Biochemist: The target is acyl carrier protein, with this sequence: MREKLLEIVNTVLENNNKNTINNIQDDMNLREDLNLDSLDLAELTVRIEKEFNTDIFEDSIVTTIGEILKKIEKKNGE

The starting minibinder is: SNEAERKRREFIRMGKRLARTLIKLLKADGKADHVTDKLQQQIENAVENAVNAYLDEYGEDPSLSDDKKIHSVIQIAADVVLEMIAENQ

Predicted structure:
Amino acid sequence: MREKLLEIVNTVLENNNKNTINNIQDDMNLREDLNLDSLDLAELTVRIEKEFNTDIFEDSIVTTIGEILKKIEKKNGE
Amino acid sequence: SNEAERKRREFIRMGKRLARTLIKLLKADGKADHVTDKLQQQIENAVENAVNAYLDEYGEDPSLSDDKKIHSVIQIAADVVLEMIAENQ
Repeated sequence: MREKLLEIVNTVLENNNKNTINNIQDDMNLREDLNLDSLDLAELTVRIEKEFNTDIFEDSIVTTIGEILKKIEKKNGE
Repeated sequence: SNEAERKRREFIRMGKRLARTLIKLLKADGKADHVTDKLQQQIENAVENAVNAYLDEYGEDPSLSDDKKIHSVIQIAADVVLEMIAENQ
């Protein structure tokens, strides 16, 4: 799960001409630490839904990697 | 329906998902406050039409990977959202 999420985040970063990252940490802020703007986050949502069948922005605005992981875990179980 | 029809519906859902999420995030940033539920539905319909037009031309192109098609759908949906938000201020 975490390895696939890292791949998806790096795909979004690369598609938008931004520096990729080597790892994810739960406290990373999507906008401030990963430099994702609103279009990037919308792309991230679409790619996460395709991979994990989870709409991470359905109920609330998430701001961190840890919040994304919690939503994926809740939808897909352990 | 057949595999091609299933994939078409999947791409349309993807485009509409991108549109809804982008509008939601732009509203949170104060950049889309004029987007009513009616305008959002019009945007989603326009996205569906644009994705269908793309797939009519490129949906069965064997040189295009699914990832390339996903990228194109994302770009198409984003362009429609941004254009219609700008046009309806």

Structural biologist: The structures and binding changes we discuss are all computed predictions, not measurements.

Biochemist: What does E10Q, in the binder's first helix, do?

Structural biologist: It is expected to leave affinity about the same. Neither the glutamate nor the glutamine keeps a steady contact with the target, so removing the charge has little to disturb here. The starting design remains the parent, the design on which substitutions are made and against which they are compared.

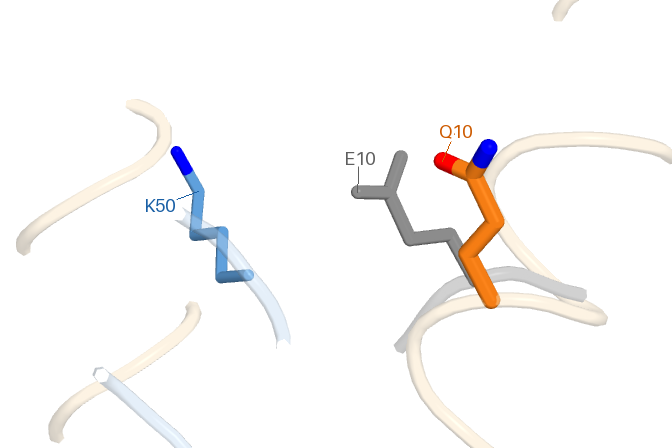
Close-up of E10Q, with the old side chain in gray, the new one in orange and target K50 in blue. Only one of the repeated predictions is pictured each time, with dashes for its possible hydrogen bonds; some don't hold up in repeat predictions, and the text doesn't count them.

Biochemist: What about I74E, in the third helix?

Structural biologist: That is expected to reduce affinity sharply. The isoleucine rests against target E43 and V46, whereas the glutamate finds no lasting partner, probably because an acid is poorly suited to lie beside another acid and a valine. The binder also shifts. It picks up contacts with target S38 and L39, but binder L22, D67 and I70 lose theirs with target S38, R47 and K50, respectively. The parent keeps I74.

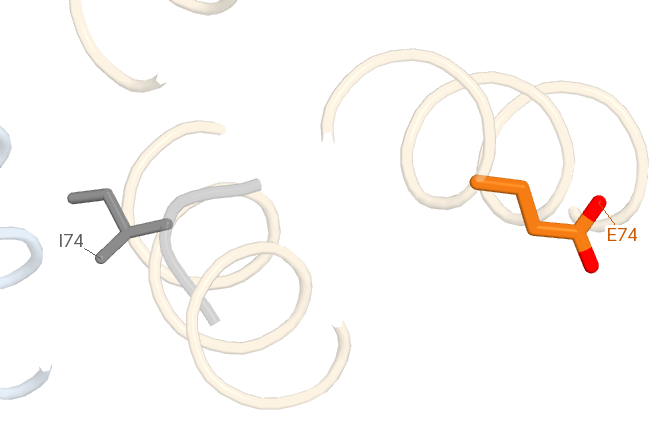
Close-up of I74E, with the old binder laid onto the new pose and no target residue near enough to be drawn.

Biochemist: How does D29W in the first helix fare?

Structural biologist: This candidate is expected to reduce affinity. Binder D29 forms a salt bridge with target R31 and a hydrogen bond with target S38. Tryptophan lies against both residues but makes neither bond, which suggests that added surface cannot replace a well-matched charge at this polar spot. D29 stays.

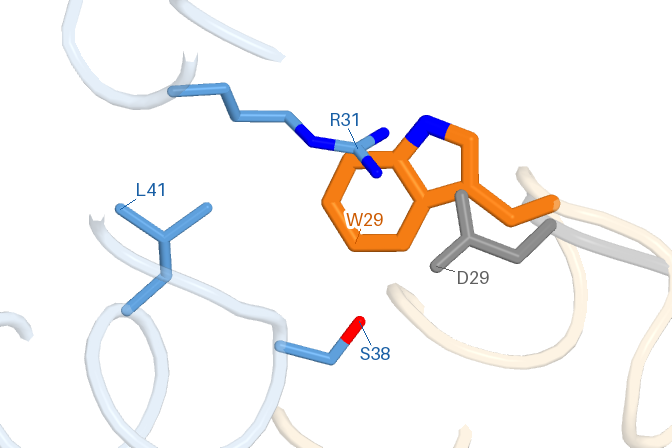
Close-up of D29W with target R31, S38 and L41.

Biochemist: And L18Y, on the same helix?

Structural biologist: L18Y is expected to enhance affinity. Leucine touches target A42 and V46. Tyrosine keeps both contacts, extends to target E43 and donates a hydrogen bond to the backbone of target L39, although binder A78 loses touch with L39. The larger, flatter side chain seems to cover this face of the target helix more fully. This candidate becomes the parent.

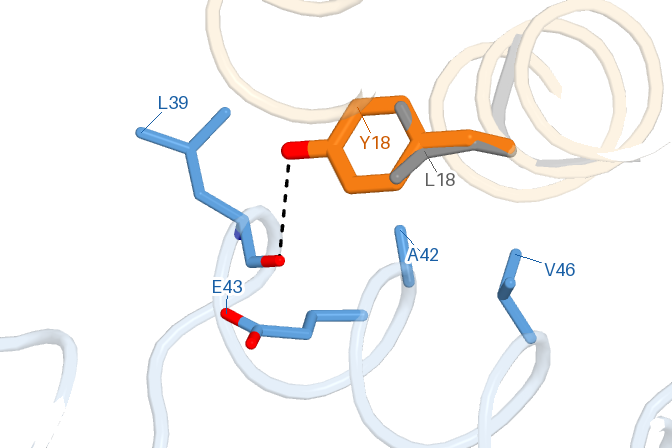
Close-up of L18Y with target L39, A42, E43 and V46.

Biochemist: What happens with D67N in the third helix?

Structural biologist: Predicted affinity hardly moves. The aspartate makes a salt bridge with target R47, and the neutral asparagine has no steady contact at all. That ion pair apparently adds little, as can happen when water solvates the separate charges nearly as well as they stabilize each other. The parent retains D67.

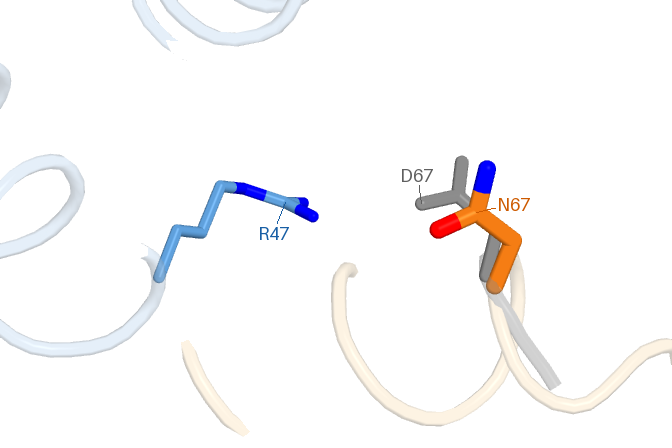
Close-up of D67N with target R47.

Biochemist: Suppose binder position 74 takes a positive charge, with I74R.

Structural biologist: A large reduction in affinity is expected. Arginine preserves the isoleucine's contact with target E43 and even adds a salt bridge to it, while binder L25 gains a contact with target A42. Those contacts don't explain the loss. One possibility is that the site needs a compact, nonpolar side chain and accommodates either charge badly. The substitution is dropped.

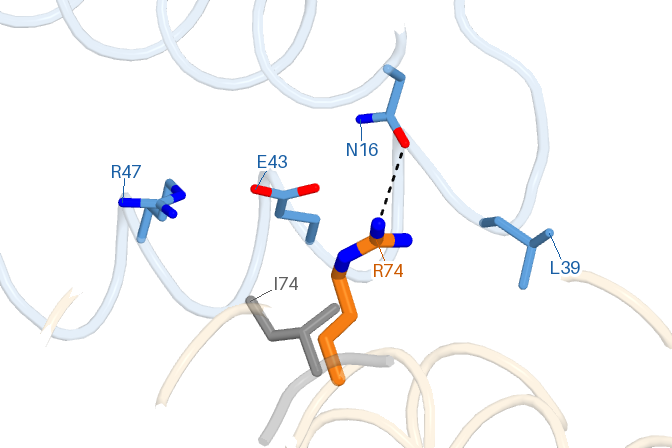
Close-up of I74R with target N16, L39, E43 and R47.

Biochemist: What about I70R, a helical turn away?

Structural biologist: Affinity is expected to stay much as it is. Both side chains lie against target K50. The arginine also brings its charge near the like charges of target R47 and K50, with no evident penalty, perhaps because these long side chains can turn their tips toward water. I70 remains in the parent.

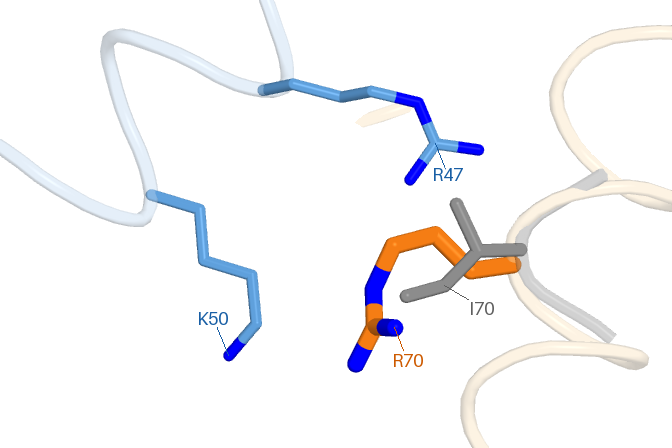
Close-up of I70R with target R47 and K50.

Biochemist: Y18F removes the hydroxyl from the binder's tyrosine. What follows?

Structural biologist: No real change in affinity is expected. Phenylalanine gives up the hydrogen bond to the backbone of target L39 but still covers target A42, E43 and V46. Elsewhere, binder E10 gains a salt bridge with target K50. The simplest inference is that the aromatic ring, more than the hydroxyl, gives tyrosine its advantage over leucine. Y18 is carried forward.

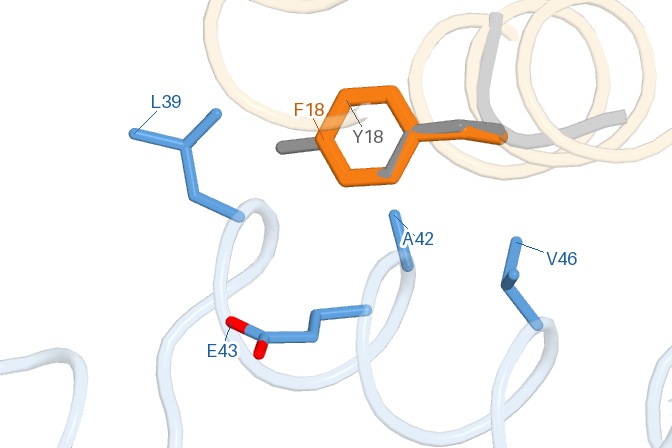
Close-up of Y18F with target L39, A42, E43 and V46.

Biochemist: How does L25F, further along the first helix, compare with the parent?

Structural biologist: It is expected to reduce affinity. Leucine nestles among target S38, L41, F57 and I61. Phenylalanine keeps the first three but loses I61, and binder T21 loses its contact with target F57. Both side chains are hydrophobic, so shape is the likely problem: a rigid ring may fit this patch less snugly than a branched chain. L25 stays.

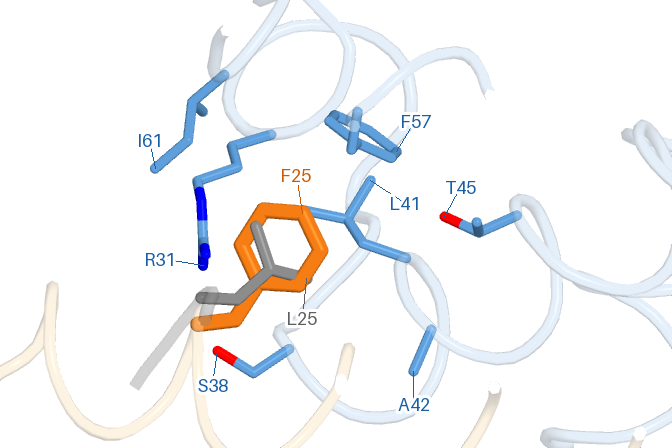
Close-up of L25F with target R31, S38, L41, A42, T45, F57 and I61.

Biochemist: And L22Y, also in the first helix?

Structural biologist: That substitution is expected to reduce affinity greatly. Tyrosine touches target S38 and L39 just as leucine does, and binder E10 gains a salt bridge with target K50, so the contacts offer no clear cause. There may be too little room for the ring, or no good partner for its hydroxyl. The parent keeps L22.

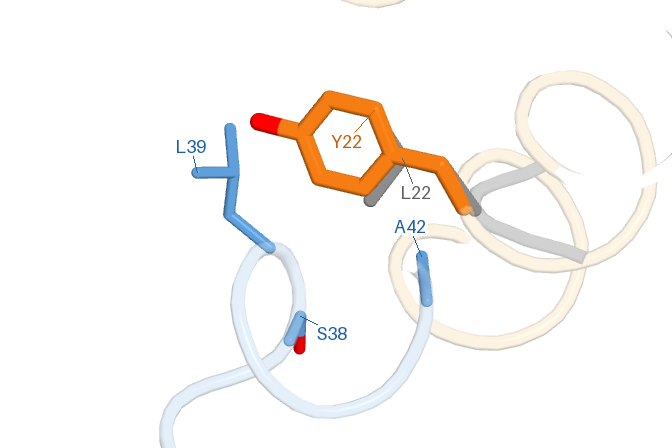
Close-up of L22Y with target S38, L39 and A42.

Biochemist: What does K24F do on that helix?

Structural biologist: The predicted affinity is essentially unchanged. Lysine hydrogen-bonds to the backbone of target F57 and E58, in a loop. Phenylalanine cannot make those bonds and instead leans on target F57 and I61. Nonpolar contact seems to compensate for the lost polar bonds without surpassing them, and K24 is retained.

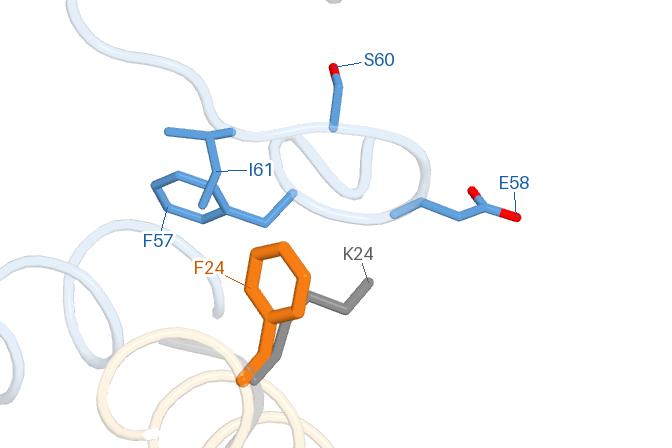
Close-up of K24F with target F57, E58, S60 and I61.

Biochemist: In the third helix, what comes of H71N?

Structural biologist: This one is expected to enhance affinity. Histidine sits against target N15, while the smaller asparagine forms a hydrogen bond with target R47. Its amide may be the better match for these polar surroundings. The salt bridge between binder E10 and target K50 appears too, but it also appears with Y18F and L22Y, so it is a doubtful explanation by itself. The new parent carries Y18 and N71.

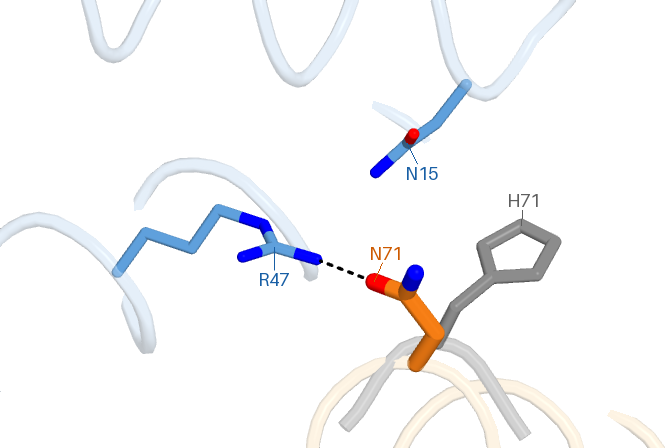
Close-up of H71N with target N15 and R47.

Biochemist: How about M14Q, back in the first helix?

Structural biologist: It is expected to make little difference to affinity. Glutamine is close to methionine in length and still reaches target V46. Around it, binder Y18 gains contact with that valine as binder I74 loses it, and the bridge from binder E10 to target K50 disappears. Reach may matter more than polarity at this position. M14 stays.

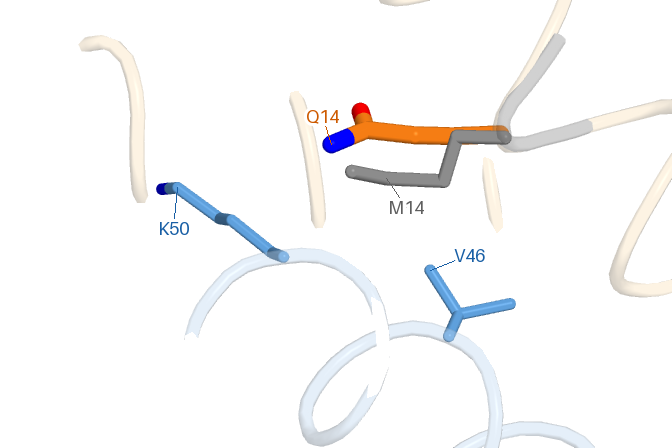
Close-up of M14Q with target V46 and K50.

Biochemist: What is the prediction for I74H?

Structural biologist: Histidine is expected to reduce affinity by a wide margin. Where isoleucine sits against target E43 and V46, the ring only grazes target E43, V46 and R47. Glutamate, arginine and histidine differ in charge and shape, yet all fare badly here, which points to a need for isoleucine's compact, hydrophobic bulk. The parent is unchanged.

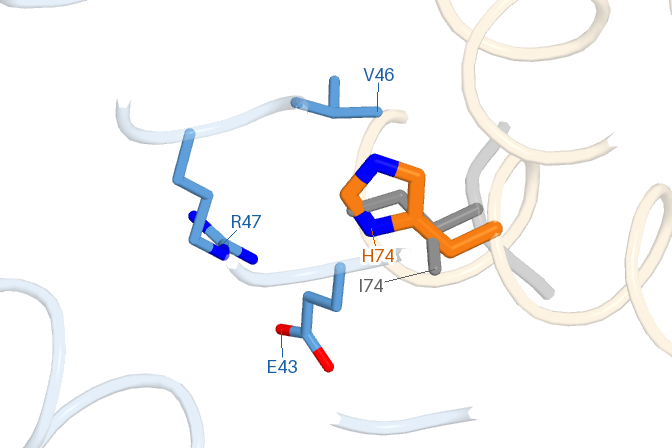
Close-up of I74H with target E43, V46 and R47.

Biochemist: D29E lengthens the binder's acidic side chain by one carbon. With what result?

Structural biologist: Expected affinity holds level. Glutamate reproduces both the salt bridge with target R31 and the hydrogen bond with target S38. Taken with D29W, this suggests that the carboxylate matters and its exact reach is negotiable. The parent continues with D29.

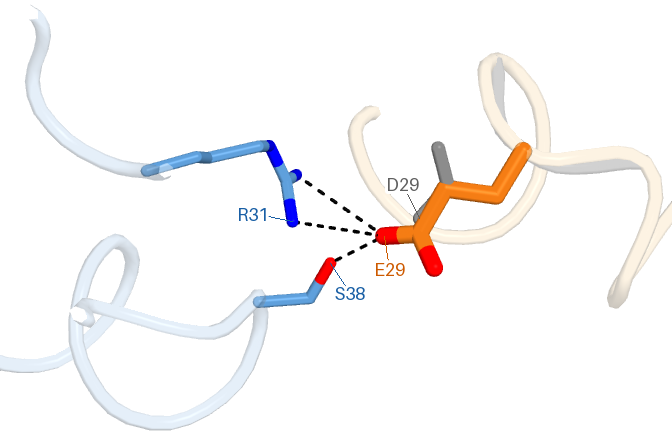
Close-up of D29E with target R31 and S38.

Biochemist: And K24M?

Structural biologist: That candidate is expected to bind about as well as the parent. Methionine loses the lysine's hydrogen bonds to the backbone of target F57 and E58 and rests on F57 instead, while binder L25 loses touch with target I61. As with phenylalanine, the target loop seems to accept a nonpolar neighbor as readily as a hydrogen-bond donor. K24 stays.

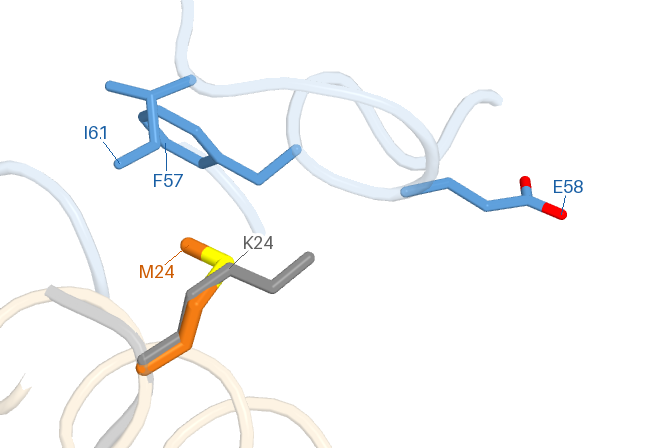
Close-up of K24M with target F57, E58 and I61.

Biochemist: What does R17L, in the first helix, bring?

Structural biologist: It is expected to enhance affinity. Arginine touches target V46 and D55 and forms salt bridges with target E49 and D55. Leucine gives up those bridges and settles against T45, V46 and E49 on the target helix, and binder R13 takes over the pairing with E49. Binder Y18 also gains contact with target V46, while binder I74 and L25 lose theirs with target V46 and I61, respectively.

A plausible reading is that leucine suits the methyl groups of threonine and valine, while a neighboring arginine still satisfies the target's glutamate. L17 joins Y18 and N71 in the parent.

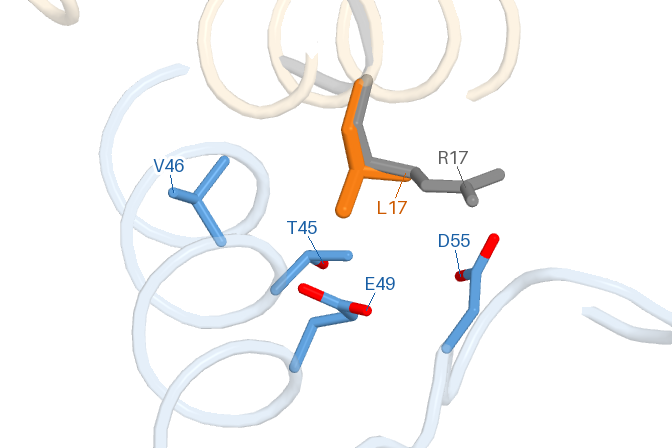
Close-up of R17L with target T45, V46, E49 and D55.

Biochemist: What about I70V in the third helix?

Structural biologist: No appreciable shift in affinity is expected. Valine is one carbon smaller than isoleucine but still touches target K50. Since arginine is tolerated too, this position appears fairly indifferent to size and charge. The parent keeps I70.

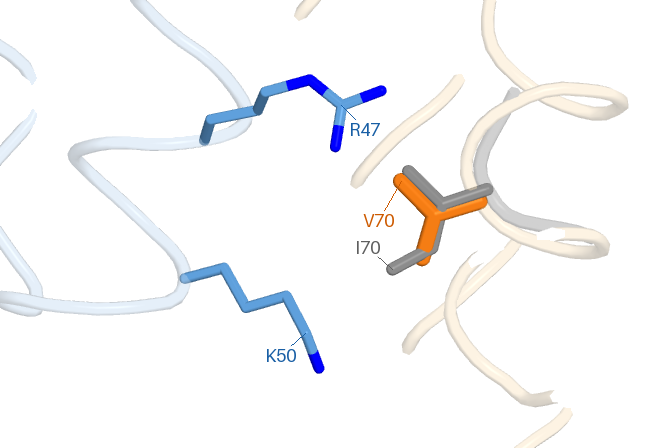
Close-up of I70V with target R47 and K50.

Biochemist: Which design comes out best overall?

Structural biologist: The one combining R17L, L18Y and H71N. Together they are expected to enhance affinity greatly over the start, and the interface is predicted with confidence. Its sequence is: SNEAERKRREFIRMGKLYARTLIKLLKADGKADHVTDKLQQQIENAVENAVNAYLDEYGEDPSLSDDKKINSVIQIAADVVLEMIAENQ

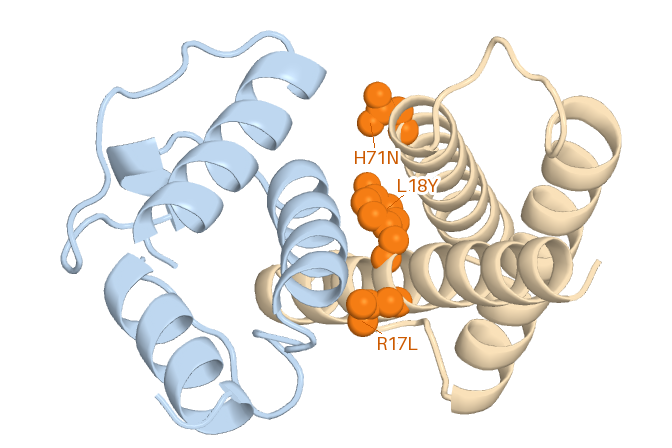
The whole final complex, with the target in pale blue, the binder in pale orange and the side chains from R17L, L18Y and H71N as orange spheres.

Biochemist: So what does this target want from a binder?

Structural biologist: The predictions favor a largely hydrophobic face laid along the target helix from S38 to V46, with each side chain sized to its spot. On the binder's first helix, that means leucine over arginine at 17, an aromatic ring at 18, and leucines at 22 and 25, with T21 between them touching target A42, T45 and F57. On the third helix, they strongly favor keeping isoleucine at 74, beside target E43.

Around that face, they favor aspartate or glutamate at binder position 29, to meet target R31 and S38, and asparagine at 71, which hydrogen-bonds to target N15 and R47 in the final design. Binder positions 10, 14, 24, 67 and 70 tolerate the substitutions tried.

They disfavor glutamate, arginine or histidine at binder position 74 and tyrosine at 22 most strongly, followed by phenylalanine at 25 and tryptophan at 29. A salt bridge alone is a poor guide, since predicted affinity falls when one is added at 74, holds when one is removed at 67, and rises when those at 17 give way to leucine.